# Designing a minibinder for a Bacillaceae nucleotidyltransferase

The target is a polymerase beta nucleotidyltransferase domain-containing protein from Bacillaceae.

Target sequence: MAHHRHPFFFFHLFAKNNKILLLRFCYNEEKRKGASRLPNEMETIIIQTLRPALHPFVIYLFGSAARGAMRPDSDVDIAFVSDGEPHDPYELFRLAGHLADKLGRDVDLVDLRQASTVFQAQVVSTGKAIDCRDERKRAEFEMKTLKMYVKLNEERAPVLKQITESGSIYEK

Starting binder: SEPEEFVEAAIERLERMIERAEAAGSDPAVIEAAREGLEAVKEARESGSASLSELLGELQDLILYLKFN

Co-folded model of the target and the binder:
Amino acid sequence: MAHHRHPFFFFHLFAKNNKILLLRFCYNEEKRKGASRLPNEMETIIIQTLRPALHPFVIYLFGSAARGAMRPDSDVDIAFVSDGEPHDPYELFRLAGHLADKLGRDVDLVDLRQASTVFQAQVVSTGKAIDCRDERKRAEFEMKTLKMYVKLNEERAPVLKQITESGSIYEK
Amino acid sequence: SEPEEFVEAAIERLERMIERAEAAGSDPAVIEAAREGLEAVKEARESGSASLSELLGELQDLILYLKFN
């Protein structure tokens, strides 16, 4: 019976957006072990500064630095995940200032655990992990983030599904 | 005070970022949202209706919003 649900193709289109993010997540996991095995000079400064101050289990670059698109005046965008009590916002701002002095650029330093789900998913999927002290904790955080992001998008999806269903003709 | 200096620096930085994003042709809706958020932060600061720590958090959120949009 022909109730192979036409929605499978339409879910495929909606899942295409989530699939792109999921594929980037899977790519980053495989890349984590093989790419950028030695930190460059900038990354070394970041790691040596943040480890003793914040005790993160993972540090990411995001933004232009992660894309290999830094210009001489580009900011350095850094996210980290740690355990325990939330860090004092003044400590984070002060630490960003110390890094900015050392690097000669503006620095954003983000406690990723305190960021929005959308931002967490963007960093996890498109960022570059430059340091990871605990690969199990990192994997757990990244999978939880992806699950929360997918759940968030499901709450927004009804209008997009309807539009996509009307547009499925091209897939003959 | 040090917290007040951090808030002032973050406001100035966000202002520069908004100007750069507008000059680079970023989405006008994103620019307007960032401007509205910045004005709300300035108003909250002047009225004393938010702590300096809360203002810093909002400023960081706006900076990140511009970076990802």
């Amino acid at each position: 019976m022909a109730h192979h649900r036409h929605p499978f193709f339409f879910f495929h289109l909606f899942a295409k957006n989530n699939k792109i993010l999921l594929l980037r997540f899977c790519y980053n996991e495989e890349k984590r072990k093989g790419a950028s095995r030695l930190p460059n000079e900038m990354e070394t400064i970041i790691i040596q500064t943040l480890r003793p101050a914040l005790h993160p289990f993972v540090i990411y670059l995001f933004g232009s630095a992660a894309r290999g698109a830094m210009r001489p005046d580009s900011d350095v965008d850094i996210a980290f995940v740690s355990d325990g009590e939330p860090h004092d916002p003044y400590e984070l701002f002060r630490l960003a200032g110390h890094l900015a002095d050392k690097l000669g650029r503006d620095v954003d330093l983000v406690d990723l655990r305190q960021a929005s789900t959308v931002f967490q998913a963007q960093v996890v999927s498109t960022g570059k992990a430059i340091d990871c002290r605990d690969e199990r904790k990192r994997a757990e955080f990244e999978m939880k983030t992806l699950k929360m992001y997918v759940k968030l998008n499901e709450e927004r999806a009804p209008v997009l599904k309807q539009i996509t269903e009307s547009g499925s003709i091209y897939e003959k | 005070s040090e917290p007040e200096e951090f808030v002032e620096a973050a406001i100035e930085r966000l202002e520069r970022m908004i100007e750069r994003a507008e000059a680079a042709g970023s989405d006008p809706a994103v620019i307007e949202a960032a401007r509205e958020g910045l004005e709300a932060v300035k108003e909250a600061r002047e009225s004393g209706s938010a702590s300096l720590s809360e203002l810093l958090g909002e400023l960081q959120d706006l900076i990140l919003y511009l970076k990802f949009n």

All structures and binding effects here come from computation, not experiment.

## 1. E2G, L56E and L64Y

The starting binder is the first parent, meaning the best design so far. It has no reliable pose, so its contacts are unknown. What happens with E2G in helix 1 plus L56E and L64Y in helix 3?

Result: The variant ranks lower and is dropped. Its pose is also uncertain, and no single swap can be blamed.

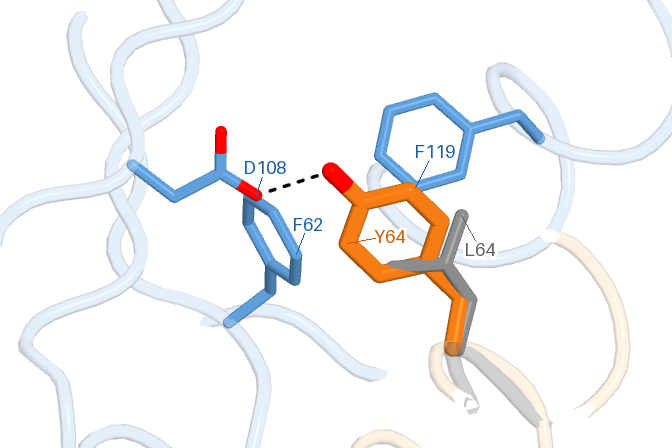
L64Y near target F62, D108 and F119, with the old binder overlaid on the new pose (old side chain gray, new orange, target blue). Only one of the repeated predictions is pictured each time, with dashes for its possible hydrogen bonds; the discussion ignores those that don't recur across predictions.

## 2. L64F

The partners of binder L64 remain unknown. How does an aromatic ring fare here on its own?

Result: L64F scores below the parent, which stays. With neither pose settled, contacts offer no explanation.

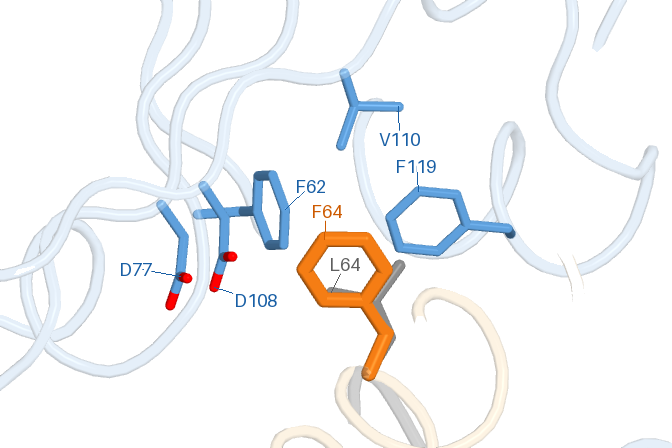
L64F near target F62, D77, D108, V110 and F119, with the old binder overlaid on the new pose.

## 3. G57A

Binder G57, in helix 3, has no established contacts. What does adding a methyl group do?

Result: G57A is predicted to improve binding and joins the parent. A credible pose emerges, with A57 against target P89. Alanine probably both steadies the helix and supplies a small nonpolar contact.

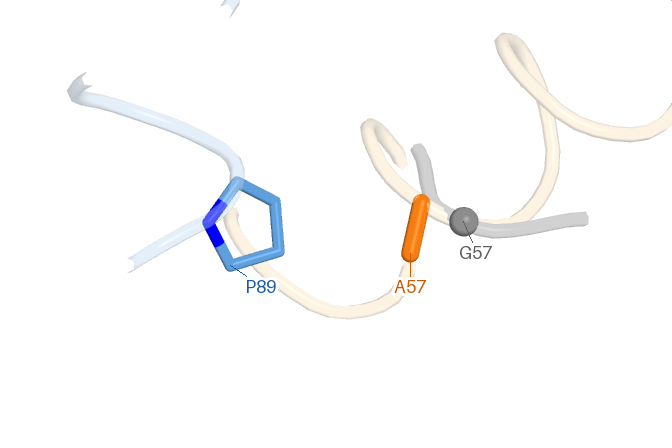
G57A beside target P89.

## 4. Q60M

Binder Q60, in helix 3, rests against target F93. How does nonpolar methionine compare?

Result: The variant ranks lower and is discarded. M60 keeps target F93 and reaches V110, but the pose moves, separating binder A57 from target P89 and binder K67 from target D75. Those losses may outweigh the gain.

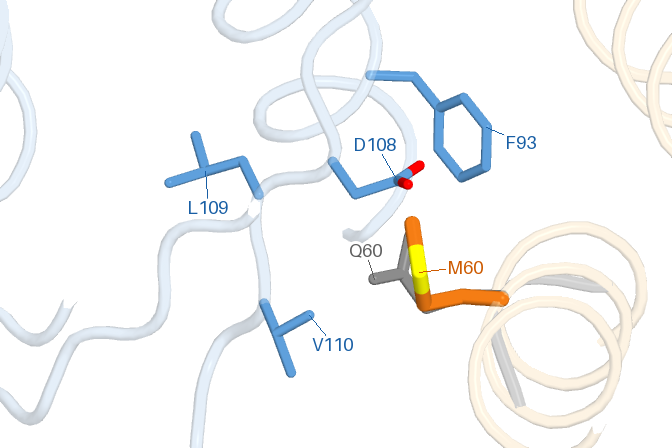
Q60M near target F93, D108, L109 and V110, with the old binder overlaid on the new pose.

## 5. F6L and E32Q

Binder F6, in helix 1, lies against target Y90, F93 and R94, while E32, in helix 2, has no lasting target contact. What follows from shrinking one and neutralizing the other?

Result: The pair is predicted to be advantageous, and both swaps are kept. L6 retains target Y90 and R94 but loses F93, and Q32 stays out of the interface. Leucine may fit more easily, though the credit cannot be divided.

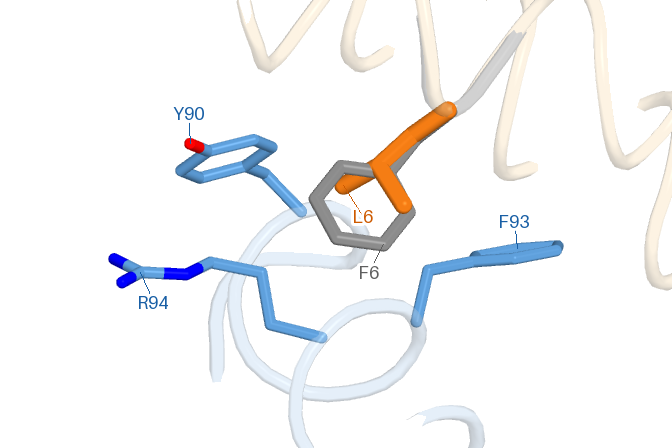
F6L near target Y90, F93 and R94, with the old binder overlaid on the new pose.

## 6. P3F

Binder P3 meets target Y90 at the start of helix 1. What if phenylalanine takes its place?

Result: P3F scores far below the parent and is dropped. F3 still touches target Y90, but binder E2 no longer packs there. The larger ring may displace its neighbor, or proline may help shape the helix's first turn.

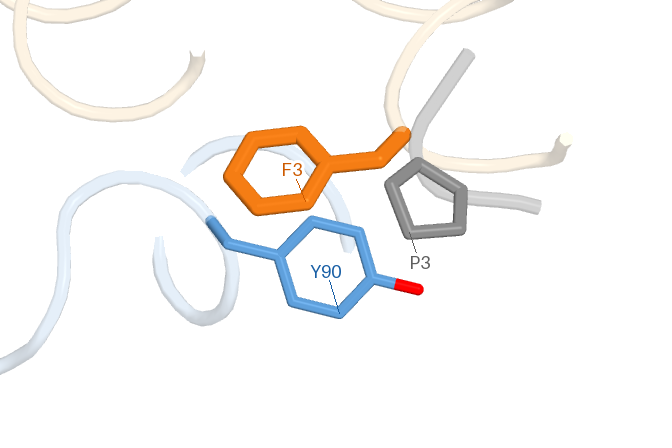
P3F beside target Y90.

## 7. E2K and R13M

In helix 1, binder E2 hydrogen-bonds to and lies against target Y90. Binder R13 forms salt bridges with target D75, D106 and D108. What comes of reversing the first charge and removing the second?

Result: The combination is predicted to be severely damaging and is rejected. No dependable pose remains. Losing the salt bridges is a plausible cause, but E2K may contribute.

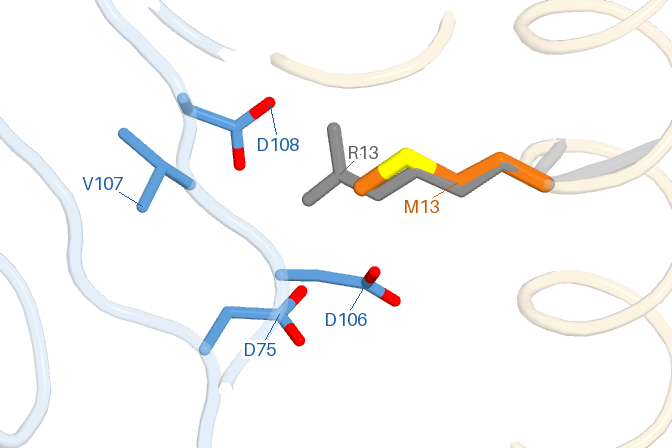
R13M near target D75, D106, V107 and D108, with the variant overlaid on the parent's pose.

## 8. L64I

Binder L64 now sits against the nonpolar target residues F62, V110 and F119. How does its isomer isoleucine compare?

Result: L64I ranks lower, so leucine stays. I64 keeps target V110 and F119 but loses F62, and binder K67 stops packing against target D75. Branching nearer the backbone seems to suit this patch less well.

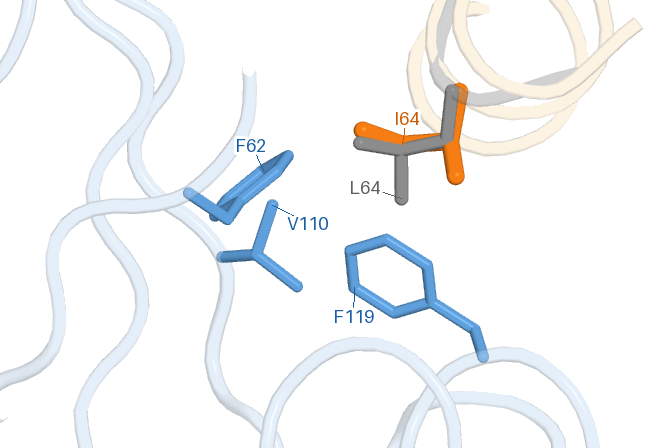
L64I among target F62, V110 and F119.

## 9. I63Q

Binder I63, in helix 3, only grazes target D108. What does a polar side chain do here?

Result: I63Q is predicted to impair binding greatly and is discarded. Q63 also just brushes target D108, but the pose changes. Binder E2 loses its hydrogen bond to target Y90, binder A10 leaves target F93, and binder L6 trades target R94 for F93. Isoleucine may therefore help position the helices.

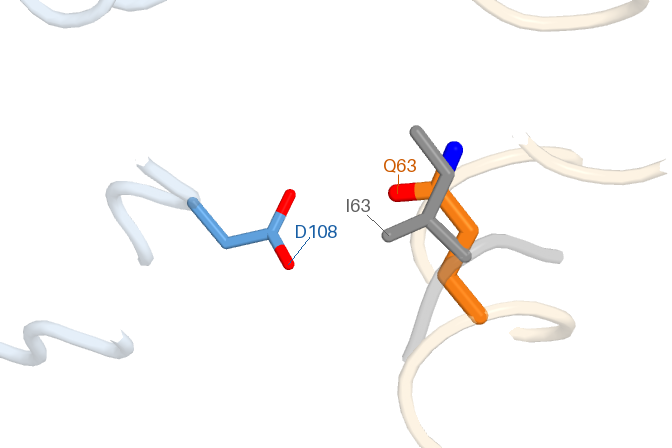
I63Q beside target D108.

## 10. L64F

Binder L64 still contacts target F62, V110 and F119. How does phenylalanine fare in the current parent?

Result: It ranks much lower and is again dropped. The pose becomes unreliable, suggesting that the ring is too bulky or rigid for this spot.

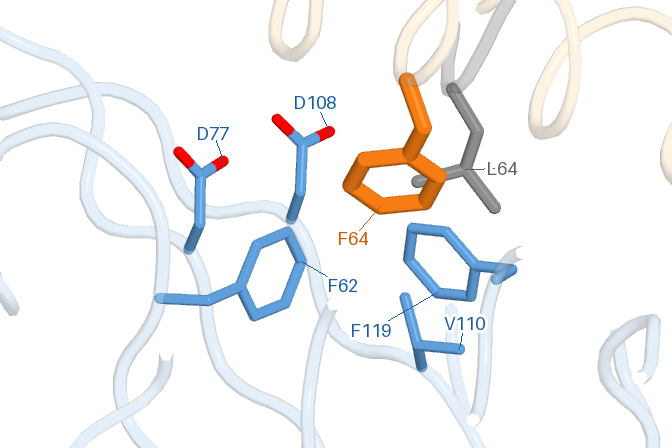
L64F near target F62, D77, D108, V110 and F119.

## 11. N69G

The binder's last residue, N69, makes no persistent target contact. What is the effect of removing its side chain?

Result: N69G scores above the parent and is carried forward. G69 also stays clear of the target, while binder L6 gains target F93 and binder L64 loses target F62. A flexible end may let the binder settle differently, but the contacts give no clear reason.

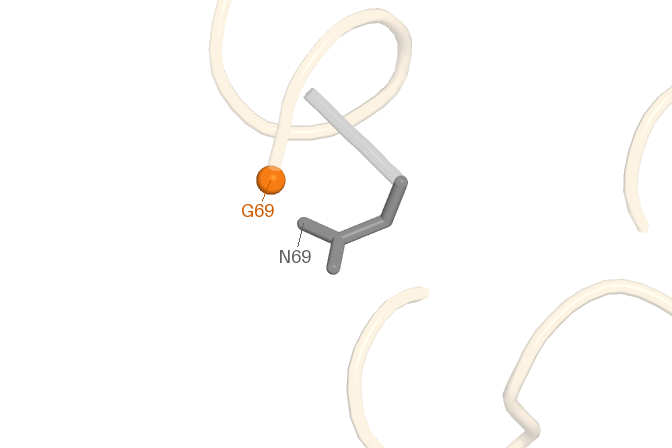
N69G, with the old binder overlaid on the new pose and no target residue close enough to draw.

## 12. Q60M

Binder Q60 still leans on target F93. What does methionine do alongside the swaps adopted since variant 4?

Result: Q60M is predicted to be highly damaging, and glutamine stays. M60 touches target F93, but binder L6 no longer does. In both parents, methionine appears to unsettle contacts elsewhere.

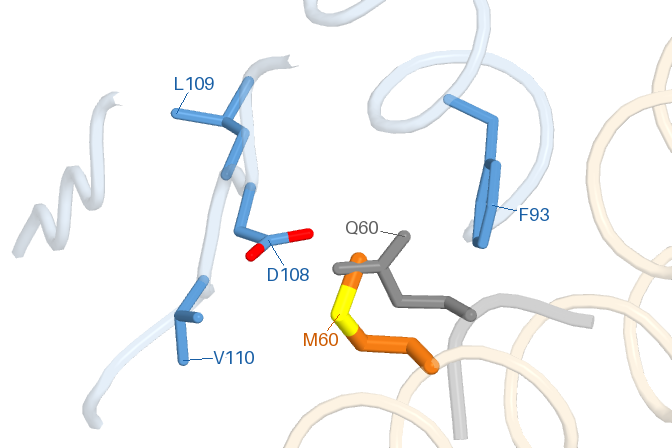
Q60M near target F93, D108, L109 and V110.

## 13. E46A

Binder E46, in helix 2, has no regular partner on the target. Does trimming it to alanine matter?

Result: E46A is predicted to be tolerated, ranking about level with the parent, which is retained. A46 also lacks steady contacts, consistent with a position outside the interface.

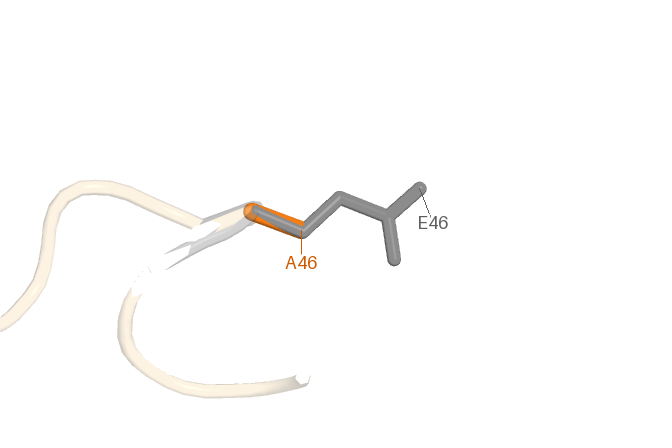
E46A, with the old binder overlaid on the new pose and no target residue close enough to draw.

## 14. S26K, A50Q and L52P

Binder S26 and A50 lie in loops, and L52 near the start of helix 3. None consistently touches the target. What happens when all three change?

Result: The variant ranks higher and becomes the parent. The new residues form no lasting target contacts, and binder L56 leaves target P89, so contacts do not explain the gain. Proline often suits a helix's first turn, but no swap is isolated here.

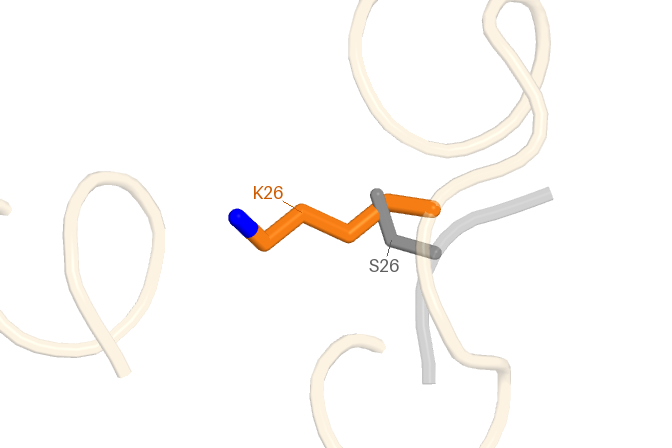
S26K, with no target residue close enough to draw.

## 15. R13N

Binder R13 pairs with target D75, D106 and D108. How does shorter, neutral asparagine compare?

Result: R13N scores far below the parent and is rejected. As in variant 7, no convincing pose survives. This single swap suggests that the acidic cluster needs arginine's charge, reach or both.

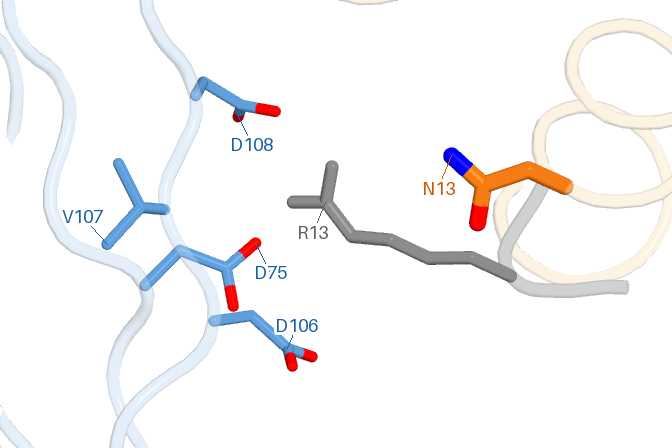
R13N near target D75, D106, V107 and D108.

## 16. I63L

Binder I63 makes only glancing contact with target D108. What about leucine, which is similarly nonpolar?

Result: I63L is predicted to impair binding and is dropped. L63 likewise skims target D108, while binder F68 loses target G63. Together with I63Q, this suggests that isoleucine's shape matters as well as its nonpolar character.

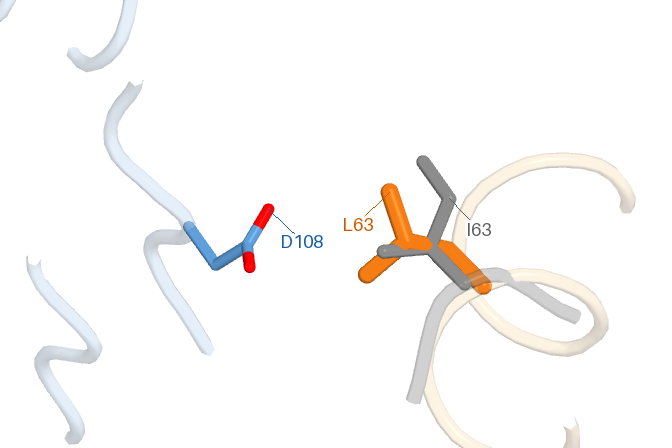
I63L beside target D108.

## The final design

Variant 14 is the best overall, carrying F6L, S26K, E32Q, A50Q, L52P, G57A and N69G. It ranks far above the start and has a confidently predicted interface.

Final binder: SEPEELVEAAIERLERMIERAEAAGKDPAVIQAAREGLEAVKEARESGSQSPSELLAELQDLILYLKFG

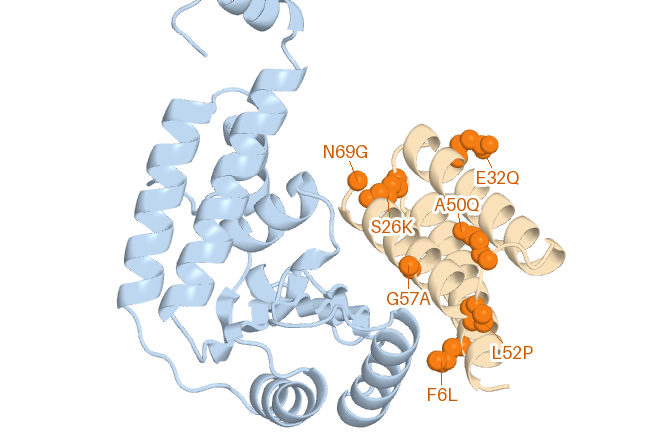
The final complex, with the target pale blue, the binder pale orange and side chains that differ from the start as orange spheres.

## What this target wants

The predictions favor a binder that uses helices 1 and 3 to cover an acidic cluster and the nonpolar surfaces around it.

At the cluster, they favor long, positive side chains. Binder R13 forms salt bridges with target D75, D106 and D108. Binder K67, never swapped, does so with target D75, D77 and D108.

Around target P89, Y90, F93 and R94, they favor close packing by modest side chains. Binder A57 meets P89, binder E2, P3, L6 and L56 meet Y90, and binder L6, A10, L56 and Q60 meet F93. Binder E2 and L6 also reach R94. Hydrogen bonds join binder E2 to target Y90 and binder S53 to target D88.

Toward the binder's end, they favor leucine at 64 against target V110 and F119, with isoleucine at 63 and glycine at 69. Binder F68, also never swapped, covers target F62, G63, D77 and F119.

The predictions argue against neutralizing binder R13, placing phenylalanine at 3 or 64, putting methionine at 60, returning to glycine at 57, or exchanging leucine and isoleucine at 63 or 64.